Designing an antibody Fv against a phage tail assembly chaperone

The surface covered by this binder had two main parts. One was a stretch near the target's N-terminus, running through a short strand into an acidic loop. The other was a largely hydrophobic patch of helix and loop near the C-terminus. The target was the phage tail assembly chaperone protein (E, or 41 or 14) of Aureimonas phyllosphaerae. All structures and outcomes described here were computed, and none was verified by measurement.

Target sequence: MRIDFTRTLQSINGVPLALEVNEDGTVKTPATLGSVATTAVMAPRVVNGETQAASGPEALRALSLSLRIYEATEPLEITAEDVVYLKERIAEHWTLPIVVGRAWQMLEGA

Starting Fv: VH: QVQLVQSGAEVKKPGASVKVSCKASGYTFTGYDMHWVRQAPGQGLEWIGKIDPGNDETHFNQKFEDRATLTVDRSTSTVYMELSSLRSEDTAVYYCAKITLLEPDYWGQGTTVTVSS VL: DIQMTQSPSSLSASVGDRVTITCRTSGNKTTVIAWYQQKPGKAPKLLIYNTDELEDAVPSRFSGSGSGTDYTLTISSLQPEDFATYYCQHYGSKSITFGGGTKVEIK

Residues are numbered sequentially along each chain, and binder residues are marked VH or VL. In the starting model, VH CDR3 bridged the two parts, lying against target Leu17 to Val21 and Trp94 to Leu96. VL CDR1 and CDR3 held the loop around target Glu23 and Asp24, while VL Tyr49 and Glu53 met target Ile98. Each candidate was made from, and compared with, the best design so far, called the reference.

The way I read the prediction, VL D52G was a non-event for binding. The aspartate in CDR2 had only grazed target Ser11, Asn13 and Val15, and glycine made no lasting contact. Those light touches apparently contributed little, and the starting design remained the reference.

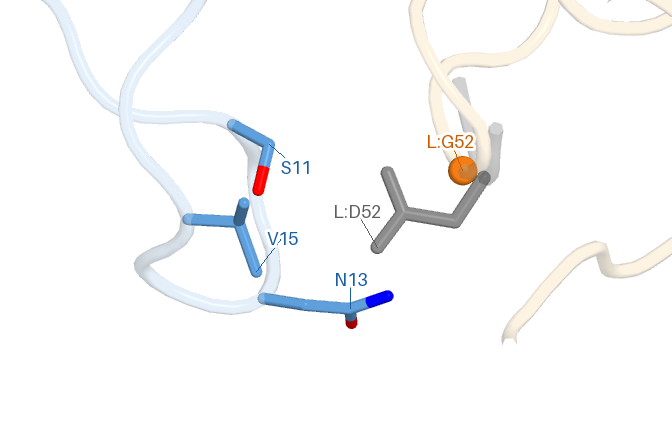
VL D52G is shown beside target Ser11, Asn13 and Val15, with the old side chain gray, the new one orange and target residues blue. Dashes in these pictures mark polar contacts in a single prediction; only those that persist from model to model count as bonds in the text.

With VH T28I, the candidate was predicted to rank alongside the reference. The threonine in CDR1 had brushed target Pro44, Val46 and Thr51, whereas isoleucine settled against Val46. This hydrophobic pairing seemed to add too little to matter, and it was not kept.

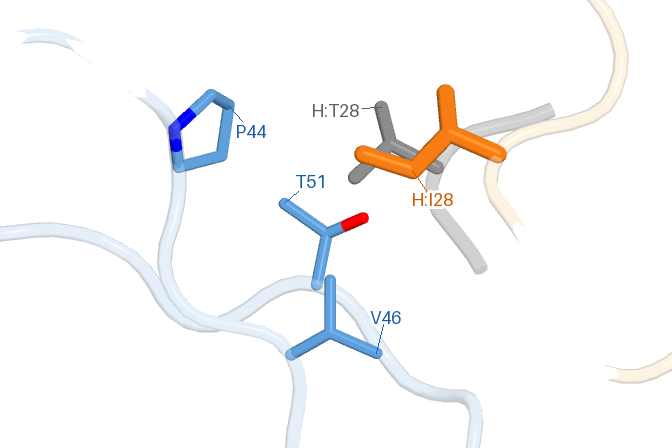
VH T28I is shown with target Pro44, Val46 and Thr51.

Given VL V32I+G92P, the binder was expected to hold the target less strongly. VL Val32 had rested on target Val21 and shared a backbone hydrogen bond with Gly25, while VL Gly92 lay at the fringe of target Val21 to Glu23. The candidate could not be placed reliably on the target, so its contacts were unknown. Either added bulk or proline's rigid backbone might have disturbed the fit.

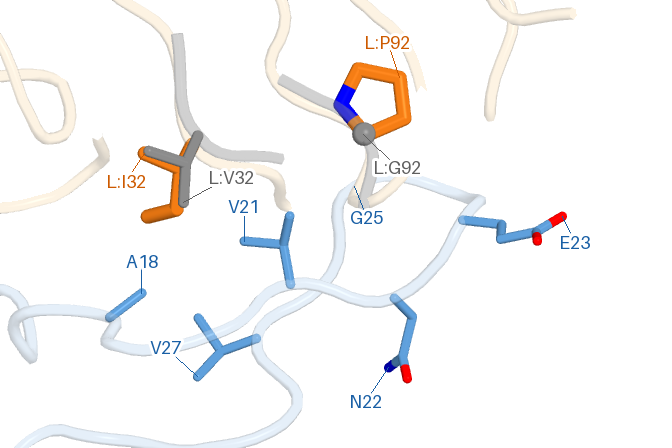
VL V32I+G92P is shown with target Ala18, Val21, Asn22, Glu23, Gly25 and Val27.

The VL D52T candidate brought no predicted gain and no loss. Threonine stayed in faint contact with target Ser11 and Asn13 but no longer reached Val15. Like glycine before it, it suggested that the negative charge here was dispensable.

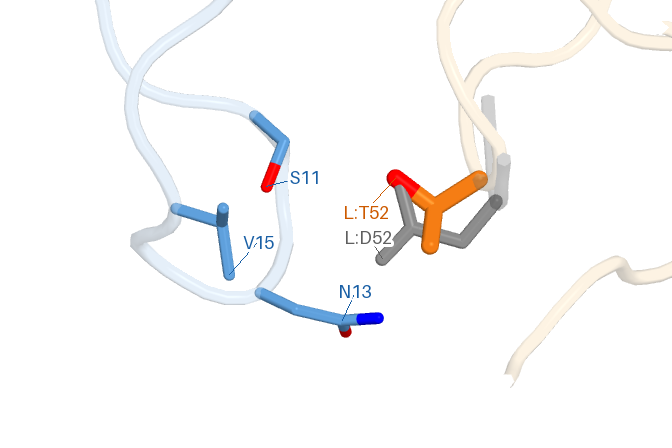
VL D52T is shown near target Ser11, Asn13 and Val15.

For VL T31E+D56A, the call was that modelled binding stayed flat. VL Glu31 lay against target Gly25 as threonine had, and VL position 56 had no stable partner before or after. VH Glu103 lost its contact with target Trp94 at no evident net cost. Neither replacement was retained.

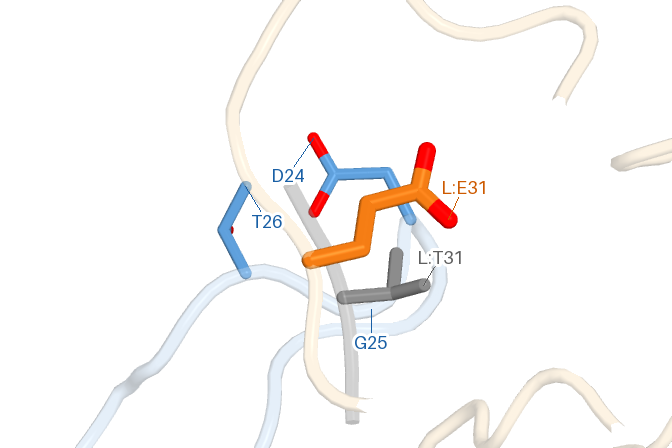
VL T31E is shown with target Asp24, Gly25 and Thr26.

As I saw it, VH Y27F made no difference to predicted binding. The tyrosine had scarcely reached target Val46, and phenylalanine had no persistent contact. Removing a hydroxyl so far out on the rim presumably changed little, and the reference stood.

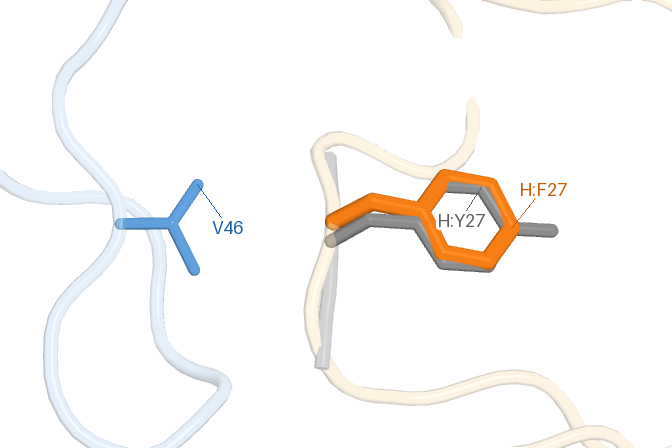
VH Y27F is shown near target Val46.

With VH T28D, the candidate ranked above the reference as a predicted binder. Where threonine had skimmed target Pro44, Val46 and Thr51, aspartate sat against Pro44. Since isoleucine had gained nothing by leaning on Val46, a short polar side chain beside the proline may have suited this edge better. No salt bridge appeared, so the contacts did not establish a role for the charge. This candidate became the reference.

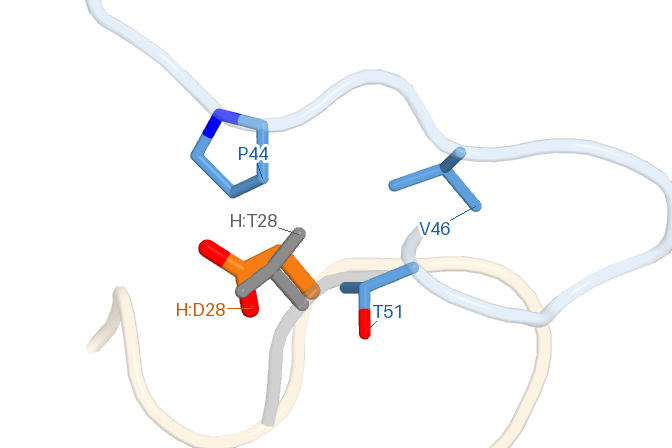
VH T28D is shown with target Pro44, Val46 and Thr51.

Once given VL S95T+I96V, the binder was expected to bind less strongly. VL Thr95 kept serine's hydrogen bond to target Glu23 and added one from its backbone, while VL position 96 remained without a steady partner. Elsewhere, VL Ser93 gained a backbone bond to target Val21, but VL Thr31 and Val32 lost their hold on target Gly25, and VL Asn50 left target Leu17. Local gains seemed to have cost the wider fit, and the pair was dropped.

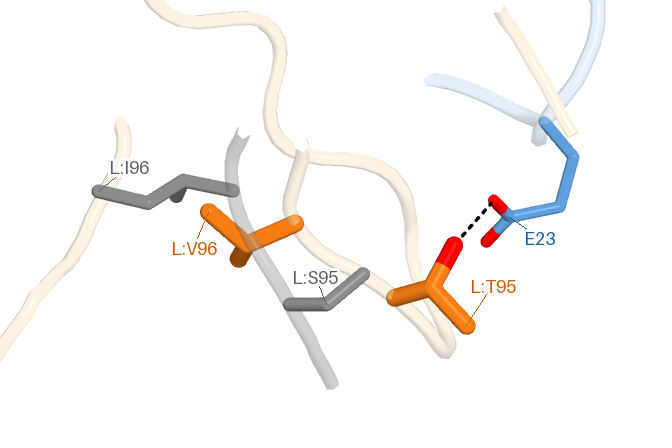
VL S95T+I96V is shown with target Glu23.

The VL Y49F candidate was a keeper, predicted to bind the target better. This framework ring lay on target Leu96 and Ile98 both before and after, so the contacts alone did not explain the gain. Plausibly, phenylalanine avoided the cost of burying a hydroxyl beside aliphatic side chains. The reference now carried VH T28D and VL Y49F.

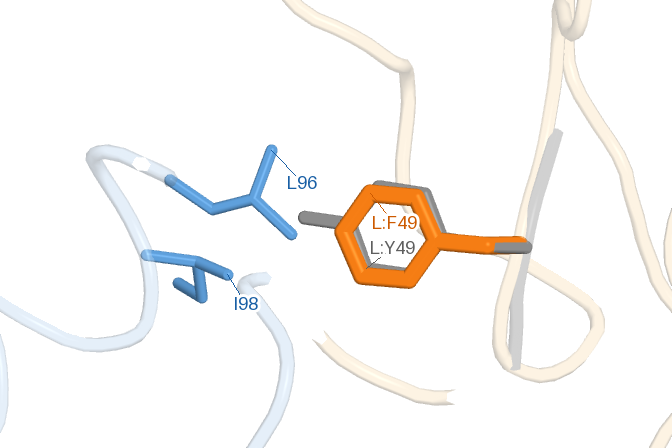
VL Y49F is shown with target Leu96 and Ile98.

The call for VL T30Y+D52G was that computed binding went down. VL Tyr30 only grazed target Gly25 and Thr26, as threonine had, along with Val15, and VL Gly52 again had no firm partner. VL Asn50 lost a hydrogen bond to the backbone of target Pro16, although VL Glu53 and His90 gained some packing. The earlier neutrality of D52G cast suspicion on the bulky tyrosine, but the reference had changed since then, and the combination could have been responsible.

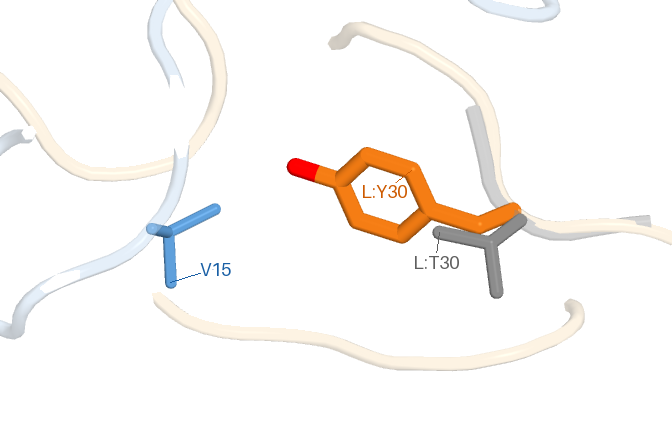
VL T30Y is shown near target Val15.

To my eye, VL E53F was a loss for predicted binding. Glutamate had packed against target Ser11 and Ile98 and hydrogen-bonded to the backbone of Ile12. Phenylalanine, whose ring cannot make that bond, kept only Ile98. VL Phe49 also lost target Ile98, and VL Asn50 lost its bonds to the backbone of target Pro16 and Ala18. A new contact between VH Leu102 and target Trp94 apparently could not repay the damage to this polar network, so glutamate stayed.

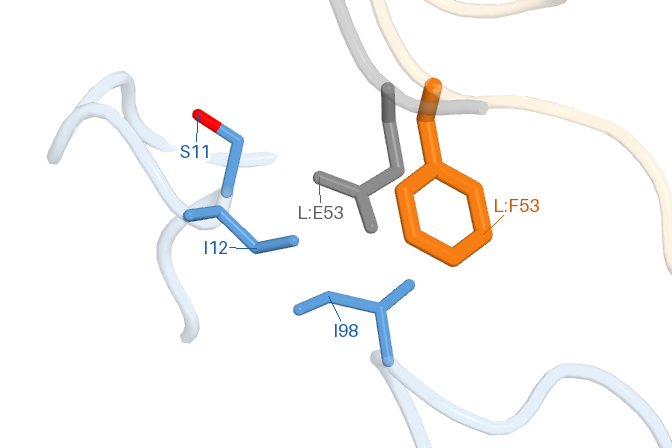
VL E53F is shown with target Ser11, Ile12 and Ile98.

With VH P104L + VL V32P, the candidate was predicted to rank below the reference. VH Leu104 covered target Thr95 and Leu96 as proline had. VL Pro32 still touched target Val21 but lost the backbone bond to Gly25, consistent with proline's lack of an amide hydrogen. VL Ser93 and Lys94 also gave up hydrogen bonds to target Glu23, though the lysine gained a salt bridge to it. The visible disruption lay in VL, but neither replacement was tested alone.

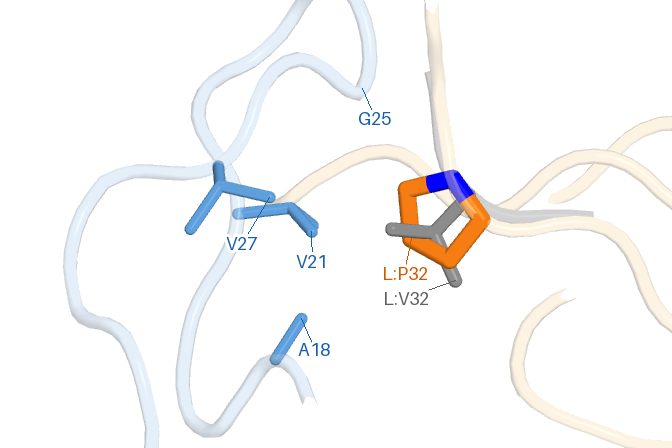
VL V32P is shown with target Ala18, Val21, Gly25 and Val27.

Carrying VL G92R, the binder was expected to bind about as strongly as before. Glycine had hardly met the target, whereas arginine lay against target Glu23 and formed a salt bridge with it. In exchange, VL Val32, His90 and Ser93 lost hydrogen bonds to target Gly25, Asp24 and Glu23, respectively. The effects appeared to cancel, and glycine was retained.

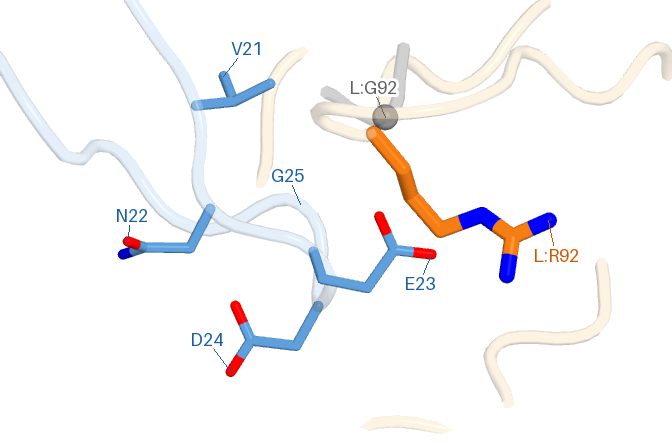
VL G92R is shown with target Val21 through Gly25.

The VH L102I + VL S93Y candidate was one to drop, modelled as binding worse. VH Leu102 had lain along target Leu17, Ala18 and Leu19, while isoleucine kept Leu19 and shifted toward Trp94 and Val99. VL Ser93 had been closely hydrogen-bonded to target Asn22 and Glu23, while tyrosine kept only the packing on Asn22 and a bond from its own backbone to Glu23. Either the altered branching or the loss of a small hydroxyl side chain could have explained the decline.

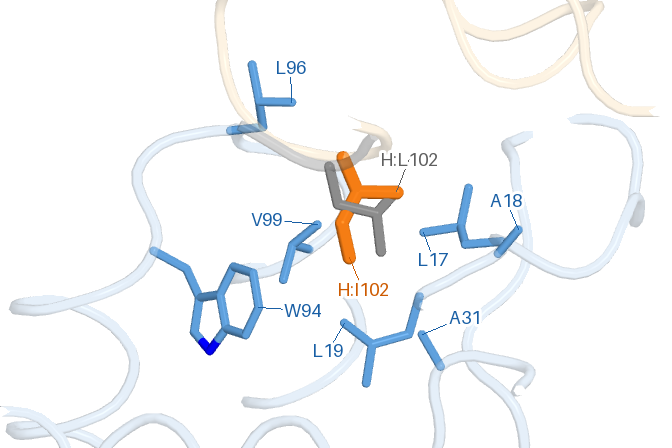
VH L102I is shown with target Leu17, Ala18, Leu19, Ala31, Trp94, Leu96 and Val99.

For VL G92S, the computed call was flat binding. Serine and VL Lys94 both gained packing against target Glu23. Meanwhile VL Val32 lost target Val21 and Gly25, and VH Pro104 lost target Thr95. Again a side chain here seemed merely to trade contacts, and the reference was unchanged.

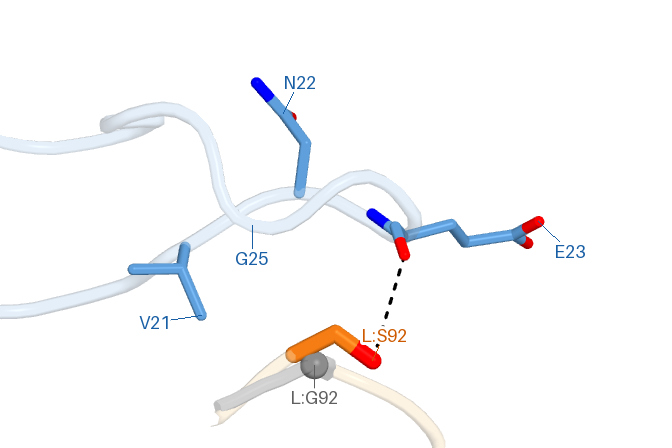
VL G92S is shown with target Val21, Asn22, Glu23 and Gly25.

The way I read the model, VL G92E was a non-event for binding. Glutamate lay against target Glu23 despite their like charges, perhaps helped by a new salt bridge from VL Lys94 to that residue. The same hydrogen bonds were lost as with arginine. Positive, neutral and negative side chains had all tied with glycine, which argued against charge being decisive here.

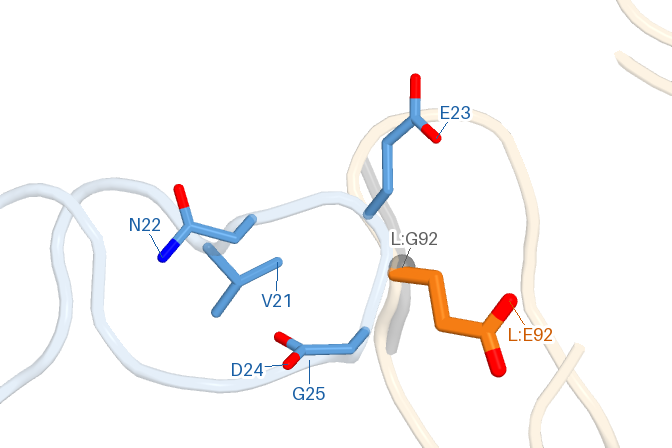
VL G92E is shown with target Val21 through Gly25.

With VH E103P + VL T31N, the candidate fell far below the reference in predicted binding. VL Asn31 kept the contact with target Gly25 and added hydrogen bonds to the backbone of Asp24 and Gly25. VH Pro103, however, touched target Leu96 instead of Trp94. Beside it, VH Leu102 lost target Ala18 and Leu19, and VH Pro104 lost target Thr95. Consecutive prolines probably distorted VH CDR3, although the paired replacements left the blame uncertain.

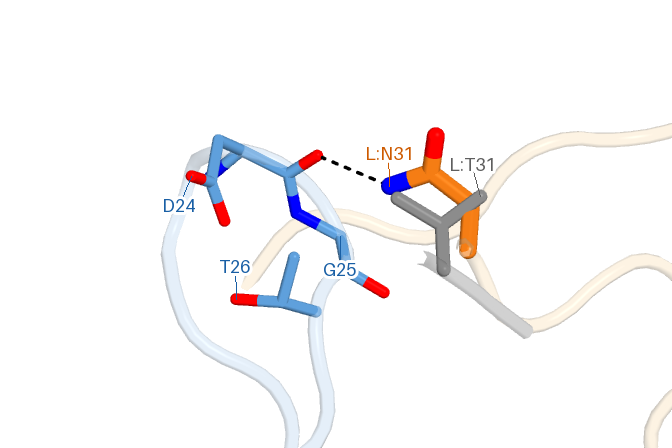
VL T31N is shown with target Asp24, Gly25 and Thr26.

Given VH E103M+P104R, the binder was expected to bind the target more strongly. Glutamate had touched only target Trp94, whereas methionine lay against both His93 and Trp94. Arginine kept proline's contact with target Leu96 but not Thr95, and VL Asp56 now reached target Pro97. A flexible nonpolar side chain may have suited the aromatic rings better than a carboxylate, and removing proline may have let the loop settle. The credit belonged to the pair, and both were carried forward.

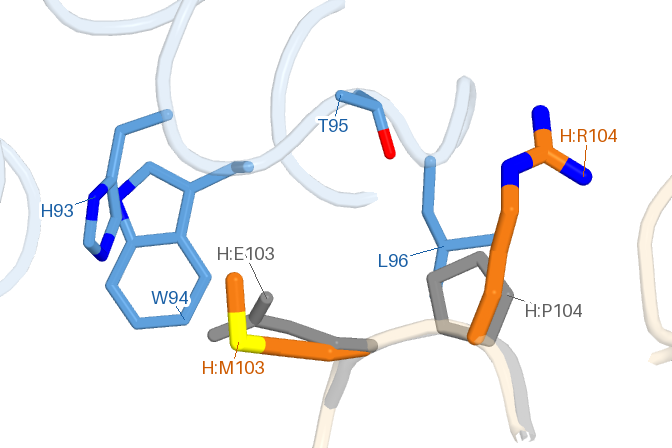
VH E103M+P104R is shown with target His93, Trp94, Thr95 and Leu96.

That candidate was the best overall. It combined VH T28D+E103M+P104R with VL Y49F, had a confidently modelled interface, and was predicted to rank far above the starting design.

Final Fv: VH: QVQLVQSGAEVKKPGASVKVSCKASGYDFTGYDMHWVRQAPGQGLEWIGKIDPGNDETHFNQKFEDRATLTVDRSTSTVYMELSSLRSEDTAVYYCAKITLLMRDYWGQGTTVTVSS VL: DIQMTQSPSSLSASVGDRVTITCRTSGNKTTVIAWYQQKPGKAPKLLIFNTDELEDAVPSRFSGSGSGTDYTLTISSLQPEDFATYYCQHYGSKSITFGGGTKVEIK

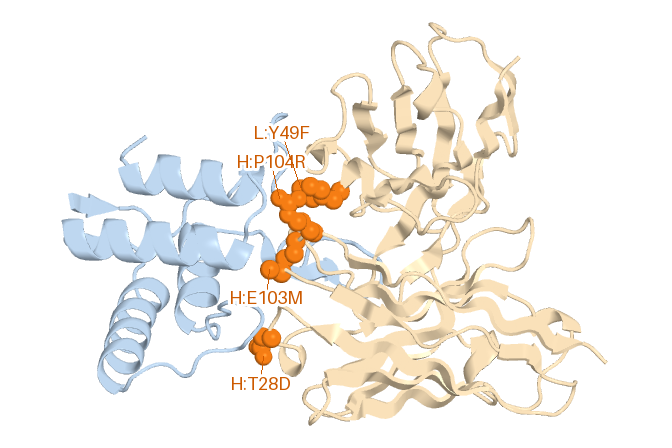
The whole final complex is shown with the target pale blue, the binder pale orange and the side chains that differ from the start as orange spheres.

On the hydrophobic parts of this target, the predictions favored mostly nonpolar partners. VH Leu101 and Leu102 covered target Leu17 to Val21, and VL Phe49 suited target Leu96 and Ile98 better than tyrosine. VH Met103 and Arg104, as a pair, served target His93, Trp94 and Leu96. At the rim, aspartate was preferred at VH position 28, beside target Pro44.

Along the target's exposed backbone and acidic loop, they favored preserving the hydrogen-bonding residues: VL Asn50 and Glu53 for the backbone of target Pro16, Ala18 and Ile12, and the small VL Ser93 and Ser95 around target Glu23. Valine remained the best-supported choice at VL position 32, though it, the two serines and VH Leu102 were replaced only in pairs. VH position 27 and VL positions 52 and 92 tolerated the single replacements tried without benefit.

The predictions disfavored phenylalanine at VL position 53, along with the combinations that put tyrosine at VL position 30 or 93 or a new proline into a contacting loop. An added hydrogen bond or salt bridge at the acidic loop brought no predicted gain when other contacts were lost with it.